Designing a minibinder for a bacterial LysR family regulator

The target is a bacterial LysR family transcriptional regulator, possibly just one domain of it, and the binder is an 81-residue helical miniprotein. Every structure, and every gain, loss or tie described here, is computed rather than measured.

Target sequence: MELRHLKYFVTVAEELSFSRAAVRLDISQPTLSRQIKNLEDELNVVLFLRQSDGLILTEGGKFFLEQSKRYFTSQSCRRANPQGSLH

Starting binder: SPTPRLIKRVEQSDDPHFTGLLLAALIASPDADLDEVEKLLEKTIKRYEEKAEEDGDEDAKEVKKTLEKFLEIVRELKAAQ

Backbone model:
Amino acid sequence: MELRHLKYFVTVAEELSFSRAAVRLDISQPTLSRQIKNLEDELNVVLFLRQSDGLILTEGGKFFLEQSKRYFTSQSCRRANPQGSLH
Amino acid sequence: SPTPRLIKRVEQSDDPHFTGLLLAALIASPDADLDEVEKLLEKTIKRYEEKAEEDGDEDAKEVKKTLEKFLEIVRELKAAQ
């Protein structure tokens, strides 16, 4: 599990849309979707559900999101990264 | 099964925030043994309590508080079984 995969997850969680997150990340939607699936498989969790009204976070996704944001903040504080997207 | 691998990574991690990430994943996992997760949380909380006291590590202090909330959730989940 790499910092890049957490950035992808956090961006999808903020947008609640794979296509909007892919645009924001400047990668293809199939690539983003595959990376999120790989993350879910590595952690043995389900982070998102598709519902009739759109994409939502699972309860596990909410727990993981909160810790992912904290991990980003800790890495940004240890490295000066003025181009980082979600410090 | 990825659960035993995640437990091992929690035990080996020296990064408080990464440890919190792995524990959040364990709690969210449908296959997790809640008794094992509870014991791992208790051990990890003690480890980061010691780091927070000895080193003044603010990250360890903050993550310890988060892990205490996780422990409460796990205990409630166990009681509901």

The binder lays its second helix across the target. There Leu21 sits among target Leu6, Phe64, Gln67, Ser68 and Tyr71, with binder His17 and Phe18 toward one end and Ala24, Ala25, Ile27 and Ala28 toward the other. Helix 1 and the loop after helix 2 meet target Glu42 to Asn44, while helix 4 reaches target Phe63 and Gln67. Each replacement is made in the binder, and each mutant is compared with the reference, the best design so far.

What does Pro2Ser do at the start of helix 1? Result: predicted binding is about the same, and the reference stays. Proline rests against target Asn44, whereas serine only grazes Asp41, Glu42 and Asn44. This edge contact seems to matter little.

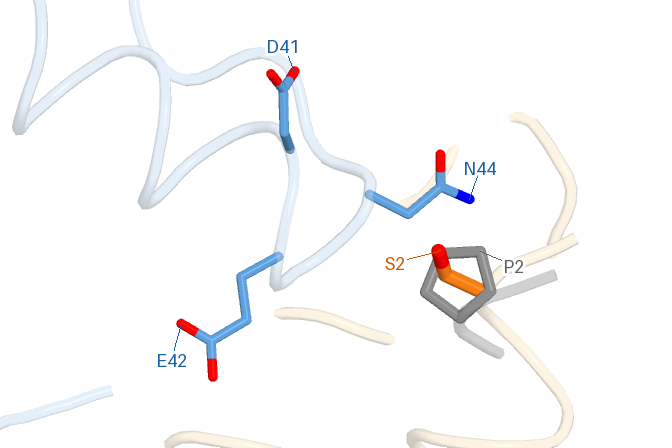
Pro2Ser beside target Asp41, Glu42 and Asn44, with the old side chain gray, the new one orange and target residues blue. The close-ups each come from a single predicted structure, whose polar contacts are dashed; the text follows the consensus of the predictions, so the two can differ.

How does Phe70Asn, in helix 4, fare? Result: it comes out ahead in the prediction and becomes the reference. The phenylalanine lies against target Gln67; the asparagine meets Phe63 instead, and binder Asp59 gains a salt bridge to target Arg78. A smaller, polar side chain may fit this spot more easily.

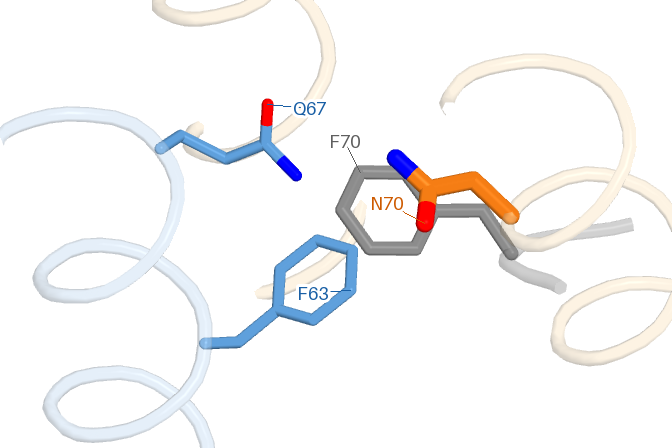
Phe70Asn with target Phe63 and Gln67.

What about Asp15Gln, in the loop before helix 2? Result: predicted binding is stronger, and the replacement is kept. Aspartate by now only brushes target Tyr71 and Gln75, and glutamine makes no lasting contact. Binder Phe18 gains target Glu2 and Leu3, although binder Asn70 leaves Phe63, so the benefit may be indirect.

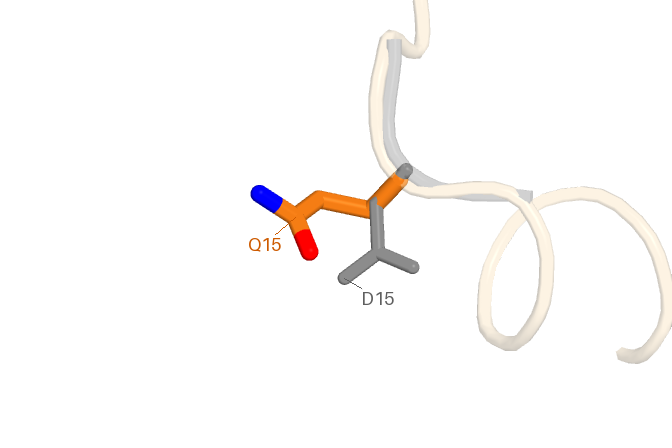
Asp15Gln, with the old binder laid onto the new pose and no target residue near enough to draw.

What happens with His17Tyr, in helix 2? Result: the calculation strongly disfavors it. Both rings lie against target Tyr71, but the hydrogen bond moves from target Gln75 to Ser74, and binder Asn70 loses one to target Gln67. The longer tyrosine may disturb the fit.

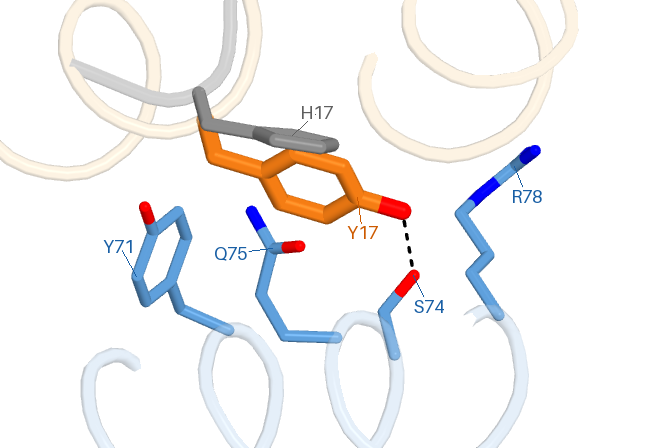
His17Tyr with target Tyr71, Ser74, Gln75 and Arg78.

How does Ile73Val, in helix 4, compare? Result: predicted binding is much weaker. Isoleucine just reaches target Phe63, while valine, a carbon shorter, has no stable contact, and binder Phe18 loses target Leu3. Such small changes hardly explain so large a drop.

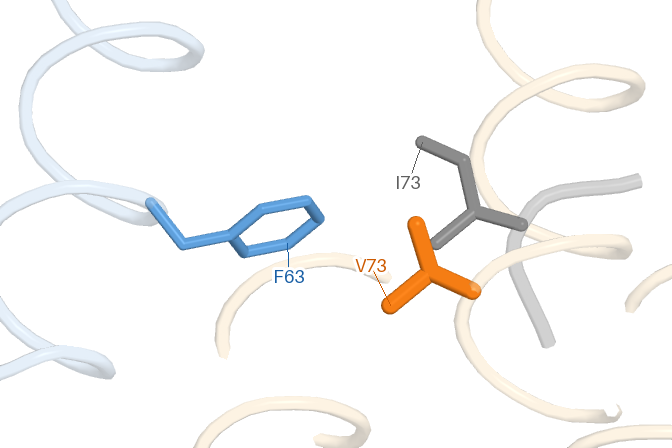
Ile73Val near target Phe63.

What comes of Leu21Phe/Glu62Tyr, in helices 2 and 4? Result: the pair falls far behind in the prediction. Leu21 is enclosed by target residues including Leu6, Phe64 and Tyr71, while Glu62 only skims target Ser74. The mutant cannot be placed reliably on the target. Crowding by phenylalanine is plausible, but the two effects cannot be separated.

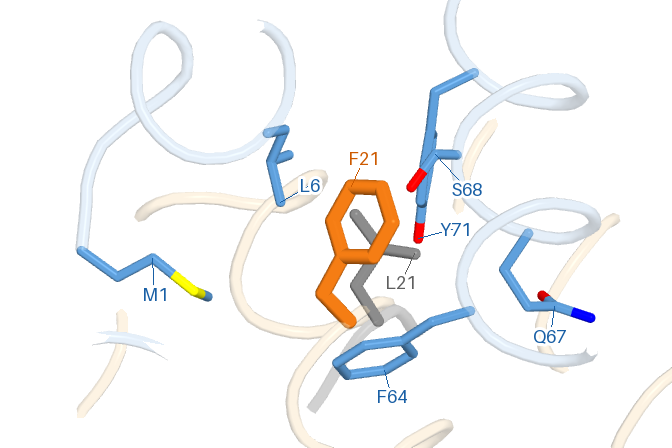
Leu21Phe among target Met1, Leu6, Phe64, Gln67, Ser68 and Tyr71.

And Leu21Lys on its own? Result: predicted binding is far weaker, again without a trustworthy pose. Leucine fills a largely nonpolar pocket, where burying a charged amino group would probably be costly.

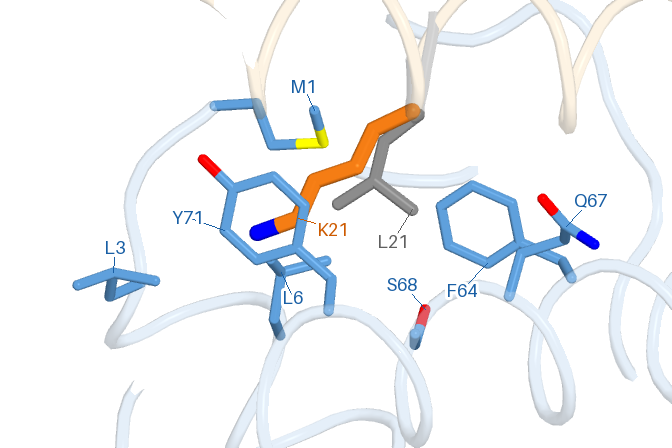
Leu21Lys laid onto the earlier pose, with target residues including Leu6, Phe64 and Tyr71.

What does Leu22Ile do, one step along helix 2? Result: the calculation favors it, making it the new reference. Leucine presses against target Met1, whereas isoleucine scarcely reaches it, and binder Leu21 loses Met1 too. The contacts do not explain the gain.

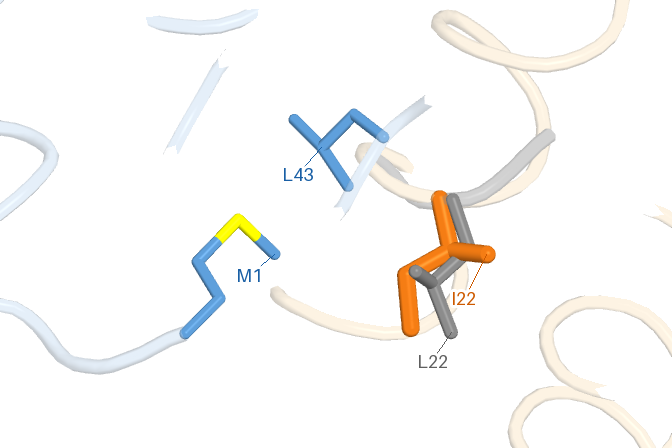
Leu22Ile with target Met1 and Leu43.

What if the loop residue is changed back, with Gln15Asp? Result: the mutant comes out behind in the prediction, so glutamine stays. Aspartate grazes target Tyr71, which glutamine does not. Some contacts appear elsewhere, but binder Phe18 loses target Glu2 and Leu6. Both comparisons link glutamine here with fuller Phe18 packing.

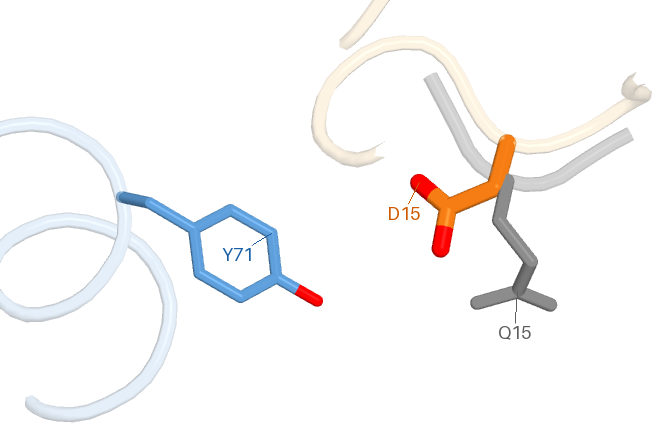
Gln15Asp near target Tyr71.

How does His17Gly/Ser29Asn, in helix 2 and the loop after it, fare? Result: predicted binding is much weaker. Glycine gives up most of histidine's contact with target Tyr71. Asn29 keeps serine's hydrogen bond to the backbone of target Asn44 but loses the one to its side chain. Either could contribute.

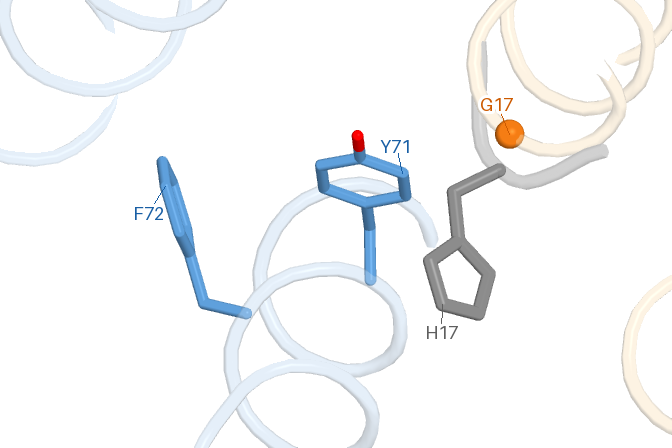
His17Gly with target Tyr71 and Phe72.

What does His17Gly do alone? Result: it too is strongly disfavored by the calculation. The ring against target Tyr71 is gone, and binder Val63 and Thr66 lose target Tyr71 and Arg70, respectively. Glycine may also loosen the helix. This replacement suffices for a large loss, leaving the effect of Ser29Asn unknown.

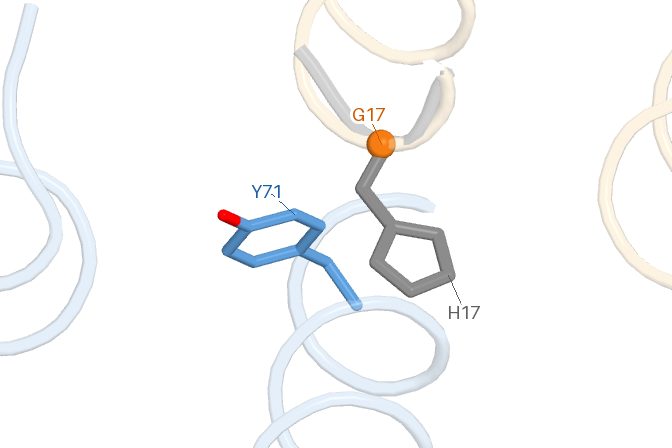
His17Gly near target Tyr71, with the old binder laid onto the new pose.

What about Ile27Asp, late in helix 2? Result: it lands far behind in the prediction. Isoleucine covers target Phe63, while the mutant has no dependable pose. A carboxylate is presumably a poor partner for that aromatic surface.

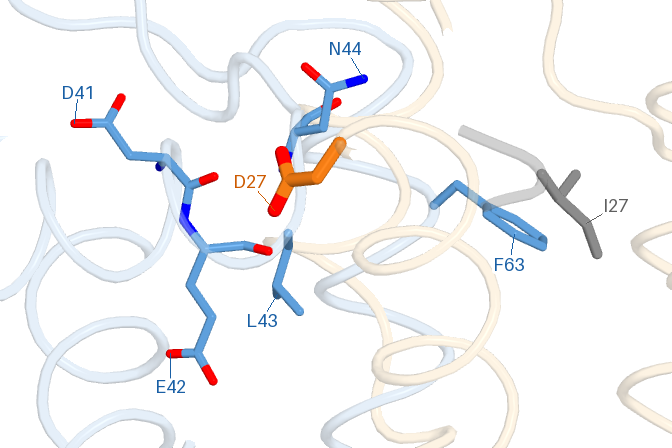
Ile27Asp laid onto the earlier pose, with target Phe63 and Asp41 to Asn44.

How does Leu6Ile, in helix 1, compare? Result: predicted binding is much weaker. Leucine sits against target Leu43, which isoleucine hardly reaches, and binder Arg5 loses its hydrogen bond to the backbone of target Glu42. The two side chains are isomers, so shape is the likely cause.

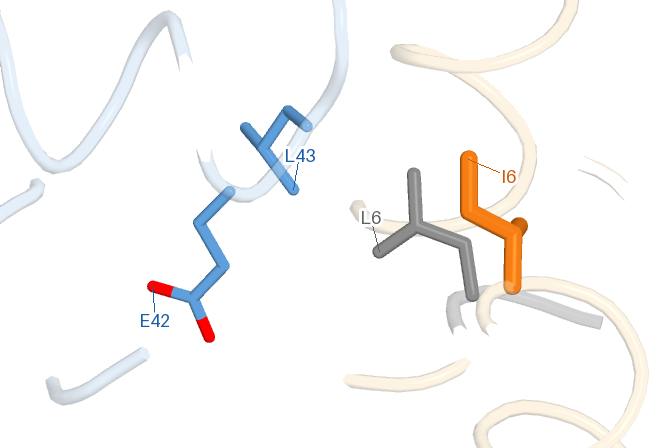
Leu6Ile with target Glu42 and Leu43.

What happens with Glu50Lys/Lys69Glu, in helices 3 and 4? Result: the pair is favored by the calculation and carried forward. Position 50 has no persistent target contact either way. Lys69 lies near the like charge of target Arg70, whereas Glu69 forms a salt bridge with it. Turning repulsion into attraction is a plausible reason, though neither replacement is tested alone.

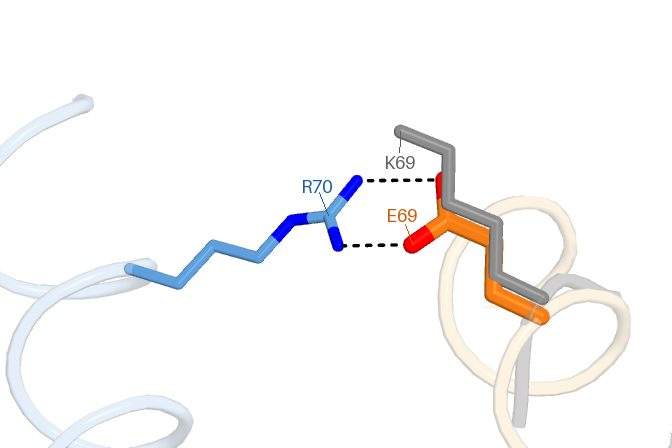
Lys69Glu beside target Arg70.

What does Leu6His do in helix 1? Result: the mutant trails the reference in the prediction. Histidine keeps the contact with target Leu43 and adds a hydrogen bond to its backbone. That apparently does not make up for leucine's nonpolar fit.

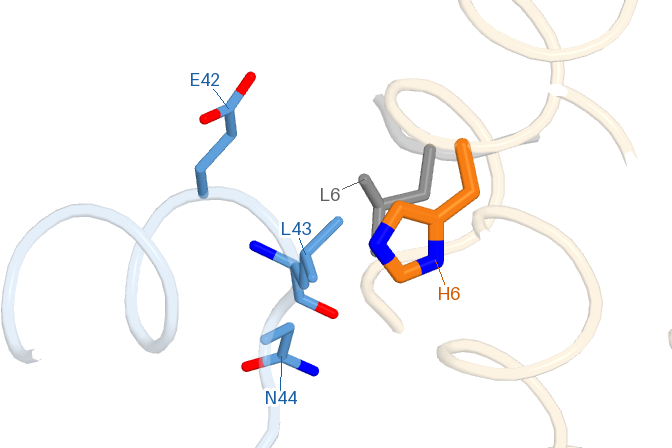
Leu6His with target Glu42, Leu43 and Asn44.

How does Val63Trp, in helix 4, fare? Result: predicted binding is far weaker. Both side chains lie against target Tyr71, so the contacts offer no explanation. The bulky indole may be hard to accommodate.

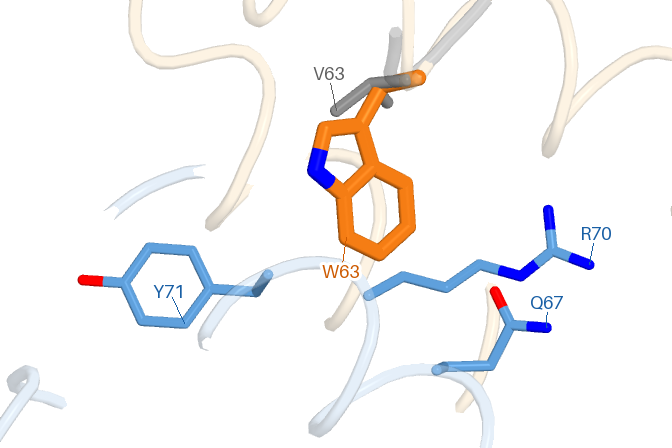
Val63Trp with target Gln67, Arg70 and Tyr71, the old binder laid onto the new pose.

And Leu21Gln, in helix 2? Result: the calculation strongly disfavors it. Glutamine keeps leucine's neighbors and adds hydrogen bonds to the side chain and backbone of target Ser68. These probably fail to repay the cost of burying an amide in a nonpolar pocket.

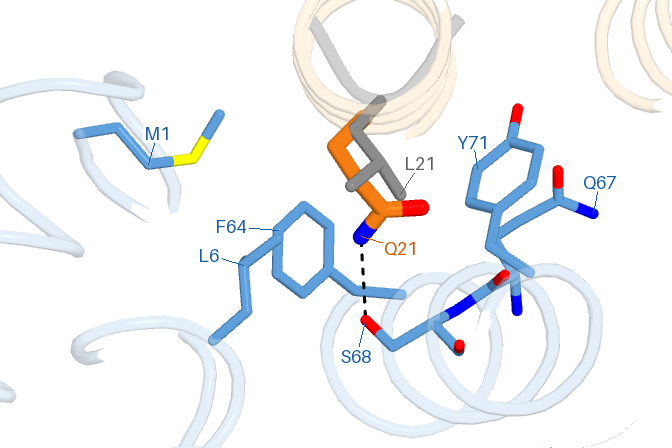
Leu21Gln among target Met1, Leu6, Phe64, Gln67, Ser68 and Tyr71.

The best design carries Asp15Gln/Leu22Ile/Glu50Lys/Lys69Glu/Phe70Asn. It comes out far ahead of the starting design in the prediction, with a confidently modelled interface.

Final binder: SPTPRLIKRVEQSDQPHFTGLILAALIASPDADLDEVEKLLEKTIKRYEKKAEEDGDEDAKEVKKTLEENLEIVRELKAAQ

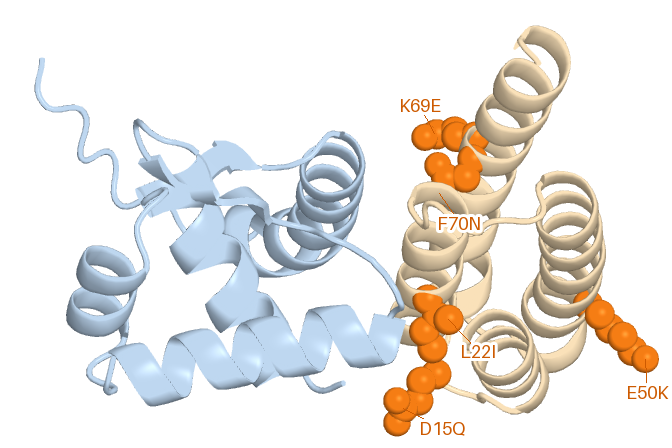
The final complex, with the target pale blue, the binder pale orange and side chains that differ from the start as orange spheres.

What, then, does this target want? The predictions favor a closely fitted nonpolar core: binder Leu21 in the pocket lined by target Leu6, Phe64 and Tyr71, binder Leu6 against target Leu43, and binder Ile27 over target Phe63. Beside target Tyr71, they prefer histidine at binder position 17 and compact valine at 63.

Around that core, they favor binder Asn70, which finally hydrogen-bonds to target Gln67, and, as a pair, Lys50 and Glu69, the latter facing target Arg70. Binder Gln15, Ile22 and Ile73 are also preferred despite little direct contact, while position 2 tolerates serine.

The predictions argue against charged or polar side chains in the core, even when they add hydrogen bonds, against glycine or tyrosine at 17, and against tryptophan at 63. Even exchanges among leucine, isoleucine and valine deserve care, since they move predicted binding in both directions.